Fitting a nanobody to a Gilliamella DUF1456 protein

The starting nanobody rests its CDR2 and CDR3 loops on a largely hydrophobic, helical face of its target, a DUF1456 family protein from unclassified Gilliamella.

Target: MLFIMQANKIFNNLLHLAGLVETLDVVVELMKKSGYEVSISQIRDWRRSKNSKNYRAVPDYALEVLFNYLFDLKKSNVKNVL

Starting nanobody: QVQLVETGGGLVQAGGSLRLSCVASGGTEGIAEVGWFRQAPGKERDFVAGILLVVDLPYYQDSVKGRFTISRDNAKNTVYLQMNSLKPEDTAVYYCKAKYDPFSRVPGPREVWGRGTLVTVSS

Predicted complex (target, then binder):
């Protein structure tokens, strides 16, 4: 079974879960820390649906960077709680 | 709920330096980000610099890059803003803000502001 959910929808959901939807410049810096030069314009395009004029599919690395950040937050939160 | 207190503001000549401190006390567990913002008279509160704590990643508004440095001392629950090469347009009340990560179970607001510290840069 392949992806059922569109990658851009997953990216947008990760932004919301990470608390970064209002601060896309932070996302630029996270990508840069992981070795990827991206613009705010590119990040906005990765949030668009397939039907959008400016649609651009989110690359795998952008999903990975956000997921790893979420994982780091979860590990830190669990440690602090315990 | 975390409490934030800014110190280090004051009057300084253009070209000078100041270091601001944001001391956190109380519910500091689960804070994901700390940022500095500033508000000049008659203007909106604008972002200056921030740091993502879990990955130790500073980030800056373009107008302050190379002049300002955000840093932290975990042992003192303190975040600093080193401001060098100050200009009259940097004059503002500076506020720190803390934001809890989405996994934190905190009562009350997930973003907390300090009371601010005044920075005046004279020409």
């Amino acid at each position: 079974m392949l992806f059922i959910m569109q990658a851009n929808k997953i990216f947008n959901n990760l932004l919301h879960l990470a608390g970064l939807v209002e601060t896309l410049d932070v996302v630029v810096e996270l990508m840069k820390k992981s070795g990827y030069e991206v613009s705010i314009s590119q990040i906005r395009d990765w949030r668009r649906s397939k039907n959008s004029k400016n649609y651009r599919a989110v690359p795998d690395y952008a999903l990975e960077v956000l997921f790893n950040y979420l994982f780091d937050l979860k590990k830190s939160n669990v440690k602090n709680v315990l | 709920q975390v409490q934030l207190v800014e110190t280090g503001g004051g009057l300084v000549q253009a070209g000078g330096s100041l270091r601001l401190s944001c001391v956190a006390s109380g519910g500091t567990e689960g804070i994901a980000e700390v940022g500095w913002f500033r508000q000049a008279p008659g203007k909106e509160r604008d972002f200056v610099a921030g740091i993502l704590l879990v990955v130790d990643l500073p980030y800056y508004q373009d107008s302050v890059k190379g002049r300002f440095t955000i840093s932290r001392d975990n042992a003192k629950n303190t975040v600093y803003l080193q401001m060098n090469s100050l200009k009259p347009e940097d004059t503002a009340v500076y506020y720190c803000k803390a934001k809890y990560d989405p996994f934190s179970r905190v009562p009350g607001p997930r973003e907390v502001w300090g009371r601010g510290t005044l920075v005046t840069v004279s020409s």

Numbering is sequential along each chain, not by an antibody scheme. In CDR2, Leu52 lies against target Val26, Leu30 and Tyr69; in CDR3, Lys99 hydrogen-bonds to the backbone of target Gly19. Every structure and outcome here is computed; none is measured. Each candidate is compared with its parent, the best design so far.

Problem: CDR3's Phe103 rests on target Leu70, Leu73 and Lys74. Does F103A sacrifice predicted binding strength?

Solution: No, it is preserved, and the parent stays. Alanine makes no lasting contact, so the ring seems dispensable.

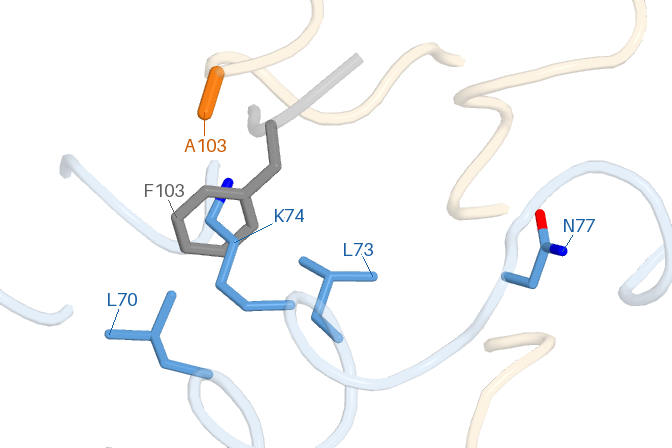
F103A near target Leu70, Leu73 and Lys74, with the old side chain gray, the new orange and target residues blue. In every panel, a dashed line is a polar contact in that particular model; the text follows the consensus of the predictions, so the two can differ.

Problem: CDR1's Gly30 grazes target Asn77, and CDR2's Leu57 lies against target Glu29, Leu30 and Lys33. Is predicted binding impaired by G30Y+L57F?

Solution: Yes, severely. The complex cannot be modelled reliably, and either ring could be responsible.

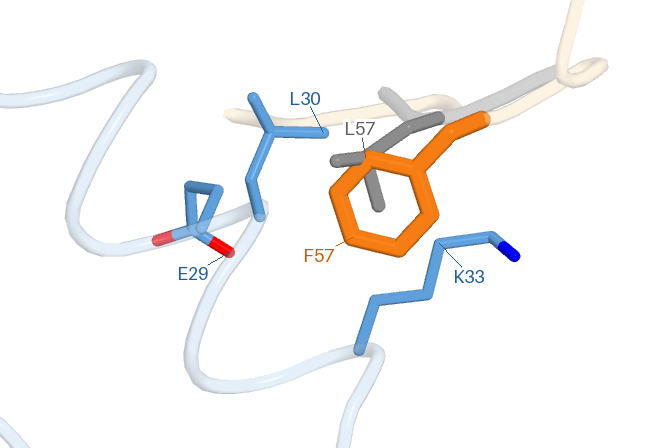
L57F with target Glu29, Leu30 and Lys33.

Problem: CDR3's Asp101 touches target Leu73 and hydrogen-bonds to target Asn77. Is D101R predicted to improve on the parent?

Solution: No, they are roughly equal, so the parent remains. Arginine bonds to target Leu73's backbone, perhaps just trading one hydrogen bond for another.

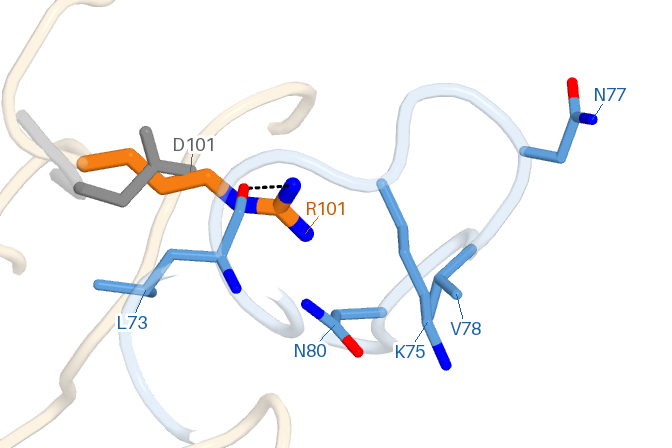
D101R with target Leu73 and Asn77.

Problem: Phe103 covers target Leu70, Leu73 and Lys74. Is F103W better, worse or the same for predicted binding?

Solution: The same, and it is set aside. Tryptophan keeps only target Leu70; size here seems to matter little.

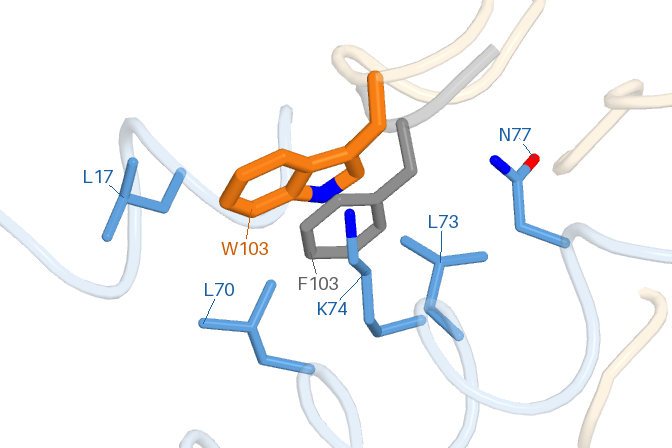
F103W with target Leu70, Leu73 and Lys74.

Problem: CDR2's Val54 meets target Tyr69, Asp72 and Leu73, near Phe103's patch. Does V54W+F103Y sacrifice predicted strength?

Solution: Yes, heavily, and no trustworthy arrangement emerges. Tryptophan may crowd valine's site, but neither edit is tested alone.

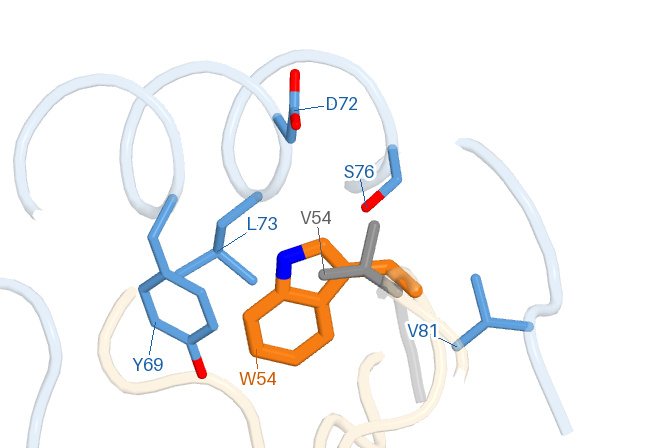
V54W with target Tyr69, Asp72 and Leu73.

Problem: CDR2's Val55 touches target Lys33 and Tyr69, while Phe103 sits on target Leu70, Leu73 and Lys74. Is modelled binding impaired by V55R+F103E?

Solution: No, it is preserved, and the parent stands. Arg55 forms a salt bridge with target Asp72, and Glu103 touches target Leu17 and Lys74. The cost of stripping water from charges may cancel any gain.

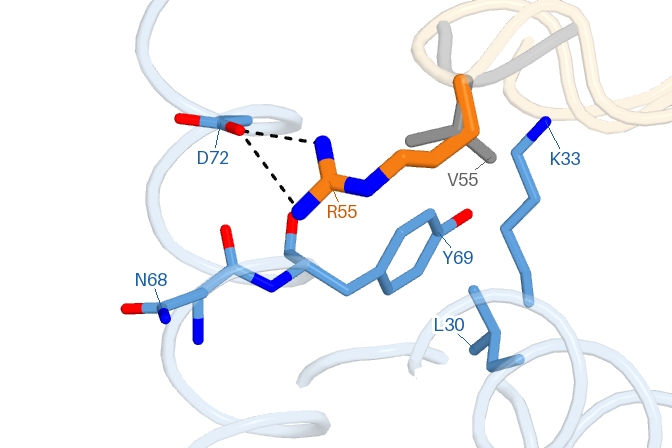
V55R with target Asn68, Tyr69 and Asp72.

Problem: CDR1's Glu29 brushes target Asn80. Is E29D expected to be an improvement?

Solution: No, it is about level and is not kept. Aspartate only skims the target's Asn77 to Asn80 loop, probably too lightly to matter.

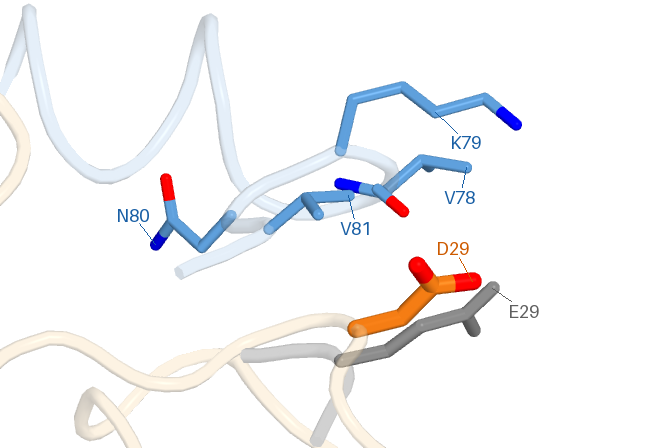
E29D with target Val78, Lys79 and Asn80.

Problem: Gly30 has only a glancing contact with target Asn77. Is G30R predicted to bind better, worse or the same?

Solution: Better, and it becomes the parent. Arginine lies along target Leu73 and Val78, hydrogen-bonding to target Ser76 and Leu73's backbone. Binder Ile31 now pairs backbones with target Val81, and framework Asn74 bonds to target Asn80. A long side chain with a donor tip apparently secures the target's tail.

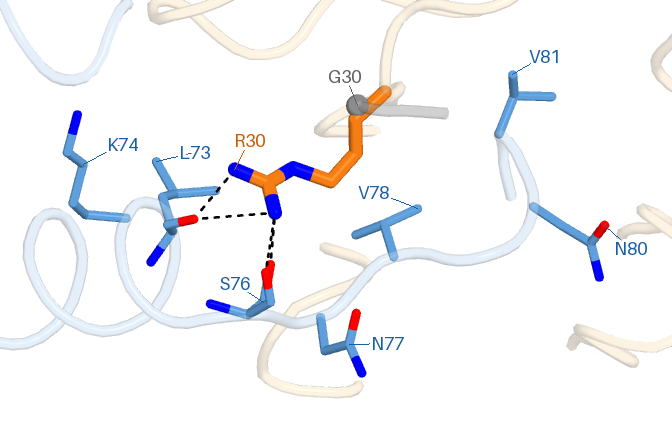
G30R with target Leu73, Ser76 and Val78.

Problem: Arg30 holds target Leu73, Ser76 and Val78. Does R30F sacrifice predicted strength?

Solution: Yes, so arginine stays. Phenylalanine merely grazes target Asn77, and binder Ile31 releases target Val81 and Leu82. Bulk without hydrogen bonding seems insufficient.

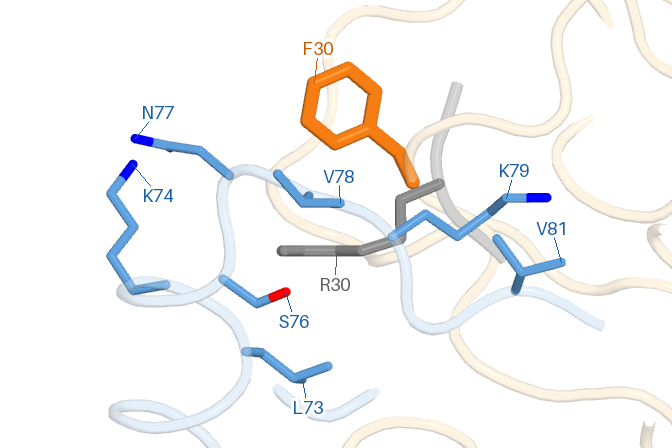
R30F with target Leu73, Ser76 and Val78.

Problem: CDR2's Tyr59 leans on target Val26 and Glu29. Is predicted binding impaired by Y59E?

Solution: Yes, badly, leaving no dependable model of the complex. Glutamate plausibly gives up hydrophobic cover while facing repulsion from target Asp25 and Glu29.

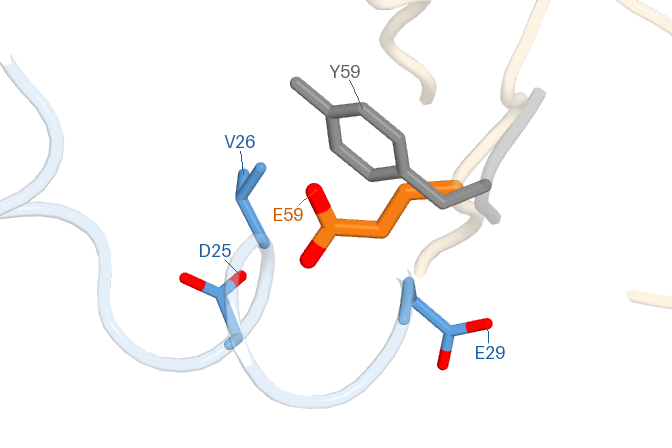
Y59E with target Asp25, Val26 and Glu29.

Problem: With Tyr59 still against target Val26 and Glu29, is Y59W a predicted improvement?

Solution: Yes, and it is carried forward. Tryptophan keeps target Val26 and hydrogen-bonds to target Asp25, its ring NH likely suiting this acidic edge.

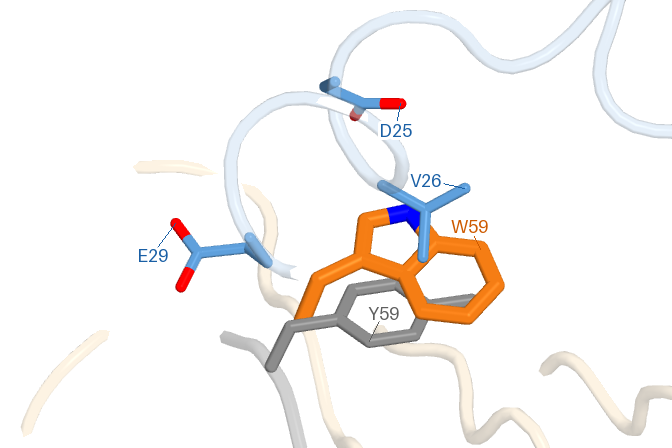
Y59W with target Asp25, Val26 and Glu29.

Problem: CDR1's Val34 brushes target Leu82, and Trp59 engages target Asp25 and Val26. Is V34A+W59Y computed to be better, worse or the same?

Solution: Worse. Tyrosine returns to target Val26 and Glu29 without the Asp25 bond. Undoing the previous gain probably contributes, while alanine's share is unknown.

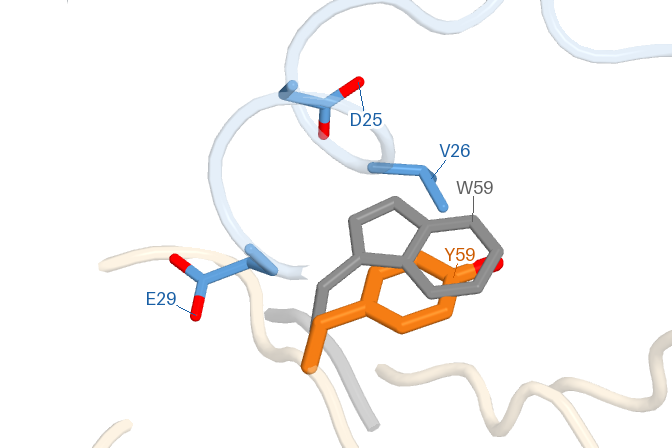
W59Y with target Asp25, Val26 and Glu29.

Problem: Leu57 spans target Glu29, Leu30 and Lys33. Does L57A sacrifice expected strength?

Solution: Yes, greatly. Alanine reaches only target Lys33, presumably leaving a gap over the hydrophobic Leu30.

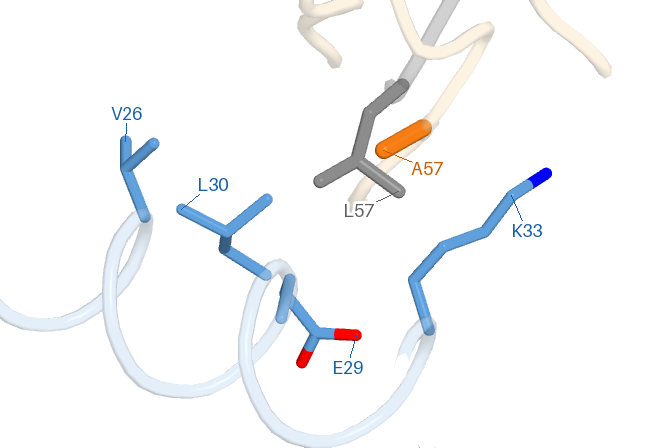
L57A with target Glu29, Leu30 and Lys33.

Problem: Val55 now rests on target Tyr69 alone. Is modelled binding impaired by V55F?

Solution: Yes, sharply, although phenylalanine adds target Leu30, Lys33 and Asp72. The contacts do not explain this; perhaps a rigid ring fits less easily than the flexible arginine tolerated earlier.

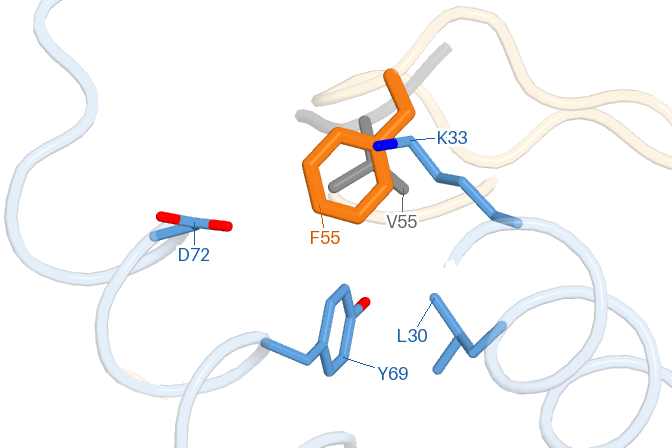
V55F with target Leu30, Lys33, Tyr69 and Asp72.

Problem: CDR1's Gly27 just reaches target Val81. Is G27M predicted to improve on the parent?

Solution: No, it is a step backward. Methionine finds no stable partner, and binder Ile31, Arg72 and Asn74 lose hydrogen bonds to the target's tail. The loop may need glycine's flexibility.

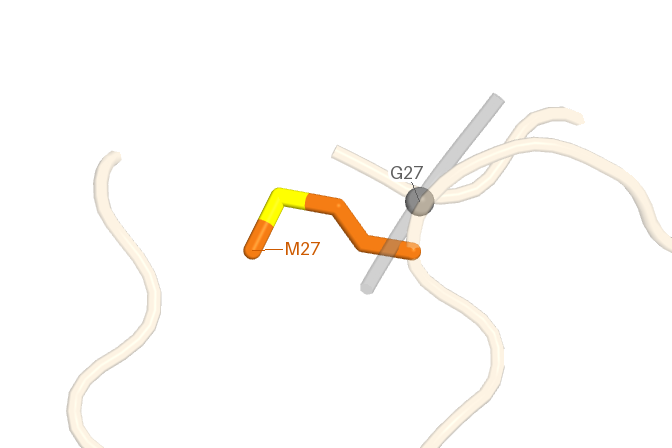
G27M, with no target residue close enough to draw.

Problem: CDR2's Leu53 sits against target Leu82. Is L53W better, worse or the same for predicted binding?

Solution: Much worse. Tryptophan meets target Val78 and Val81 instead, and the same tail bonds vanish, suggesting that its bulk displaces the tail.

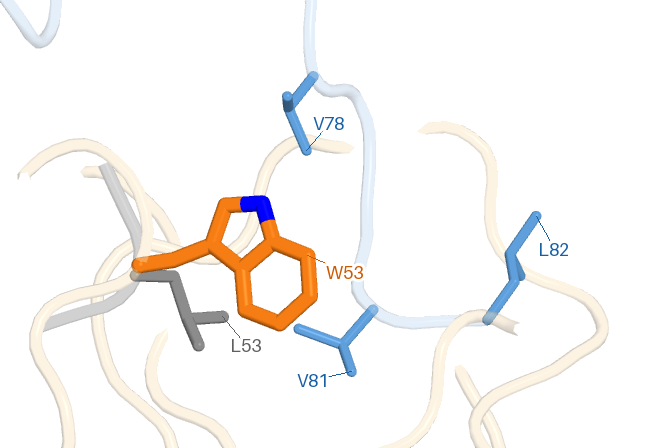
L53W with target Val78, Val81 and Leu82.

Problem: CDR1's Glu33 grazes target Leu20. Does E33Y sacrifice predicted strength?

Solution: Yes, substantially. Tyrosine only skims target Thr23, and binder Lys99 loses its bond to target Gly19. The ring may disturb this polar contact.

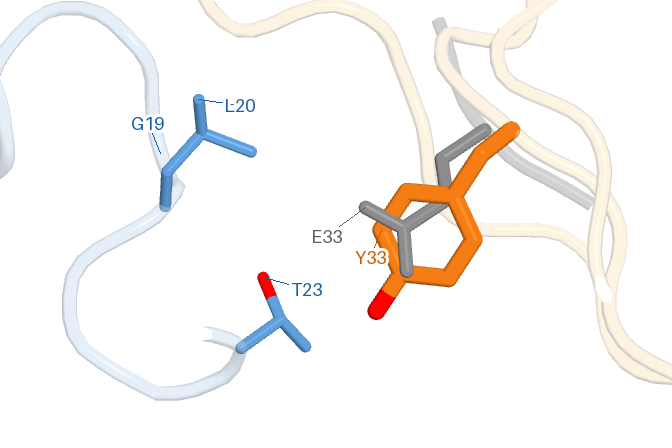
E33Y with target Gly19, Leu20 and Thr23.

Problem: CDR1's Ile31 pairs backbones with target Val81 and touches target Leu82, while Glu33 brushes target Leu20. Is predicted binding impaired by I31F+E33Q?

Solution: Not at all; it is enhanced, and both edits are kept. Phe31 retains isoleucine's contacts, and Gln33 hydrogen-bonds to target Gly19's backbone. An amide can donate where a carboxylate cannot, though neither edit can be credited alone.

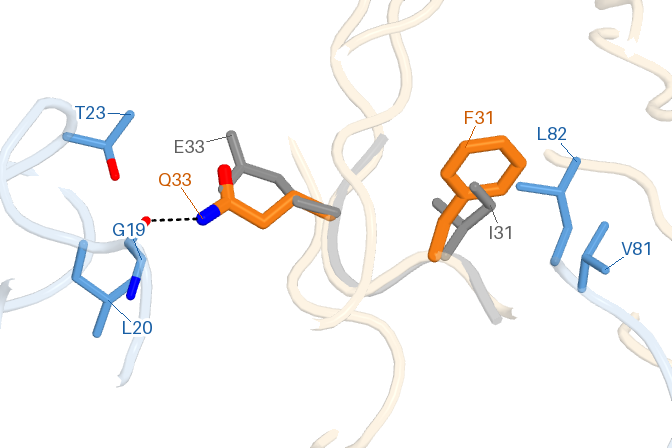
I31F+E33Q with target Gly19, Val81 and Leu82.

The best design carries G30R+I31F+E33Q+Y59W. It is predicted to bind far better than the start, with a confidently modelled interface.

Final nanobody: QVQLVETGGGLVQAGGSLRLSCVASGGTERFAQVGWFRQAPGKERDFVAGILLVVDLPWYQDSVKGRFTISRDNAKNTVYLQMNSLKPEDTAVYYCKAKYDPFSRVPGPREVWGRGTLVTVSS

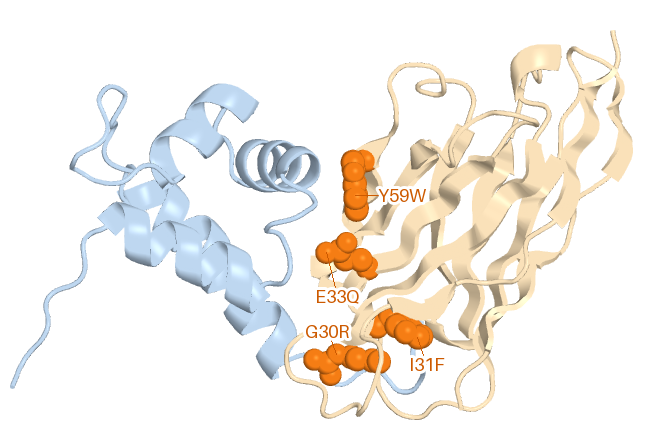
The final complex, target pale blue and binder pale orange, with side chains that differ from the start as orange spheres.

What does this target want? On its helices, the predictions favor aliphatic side chains: binder Leu52, Val54, Val55 and Leu57 over target Val26, Leu30, Tyr69 and Leu73. At the acidic edge they favor Trp59, which covers target Val26 and bonds to Asp25.

For the target's tail, they favor a long hydrogen-bond donor at binder position 30 and a hydrophobic residue at 31 pairing backbones with target Val81, supported by Gly27, Leu53 and framework Arg72 and Asn74. Binder Gln33 and Lys99 supply donors to target Gly19, while positions 29, 101 and 103 appear tolerant.

The predictions argue against acid at binder position 59, trimming Leu57, replacing Gly27, and bulky rings at 30, 33, 53 or 55. Extra contacts alone promise little, especially when they cost the hydrogen bonds holding the target's tail.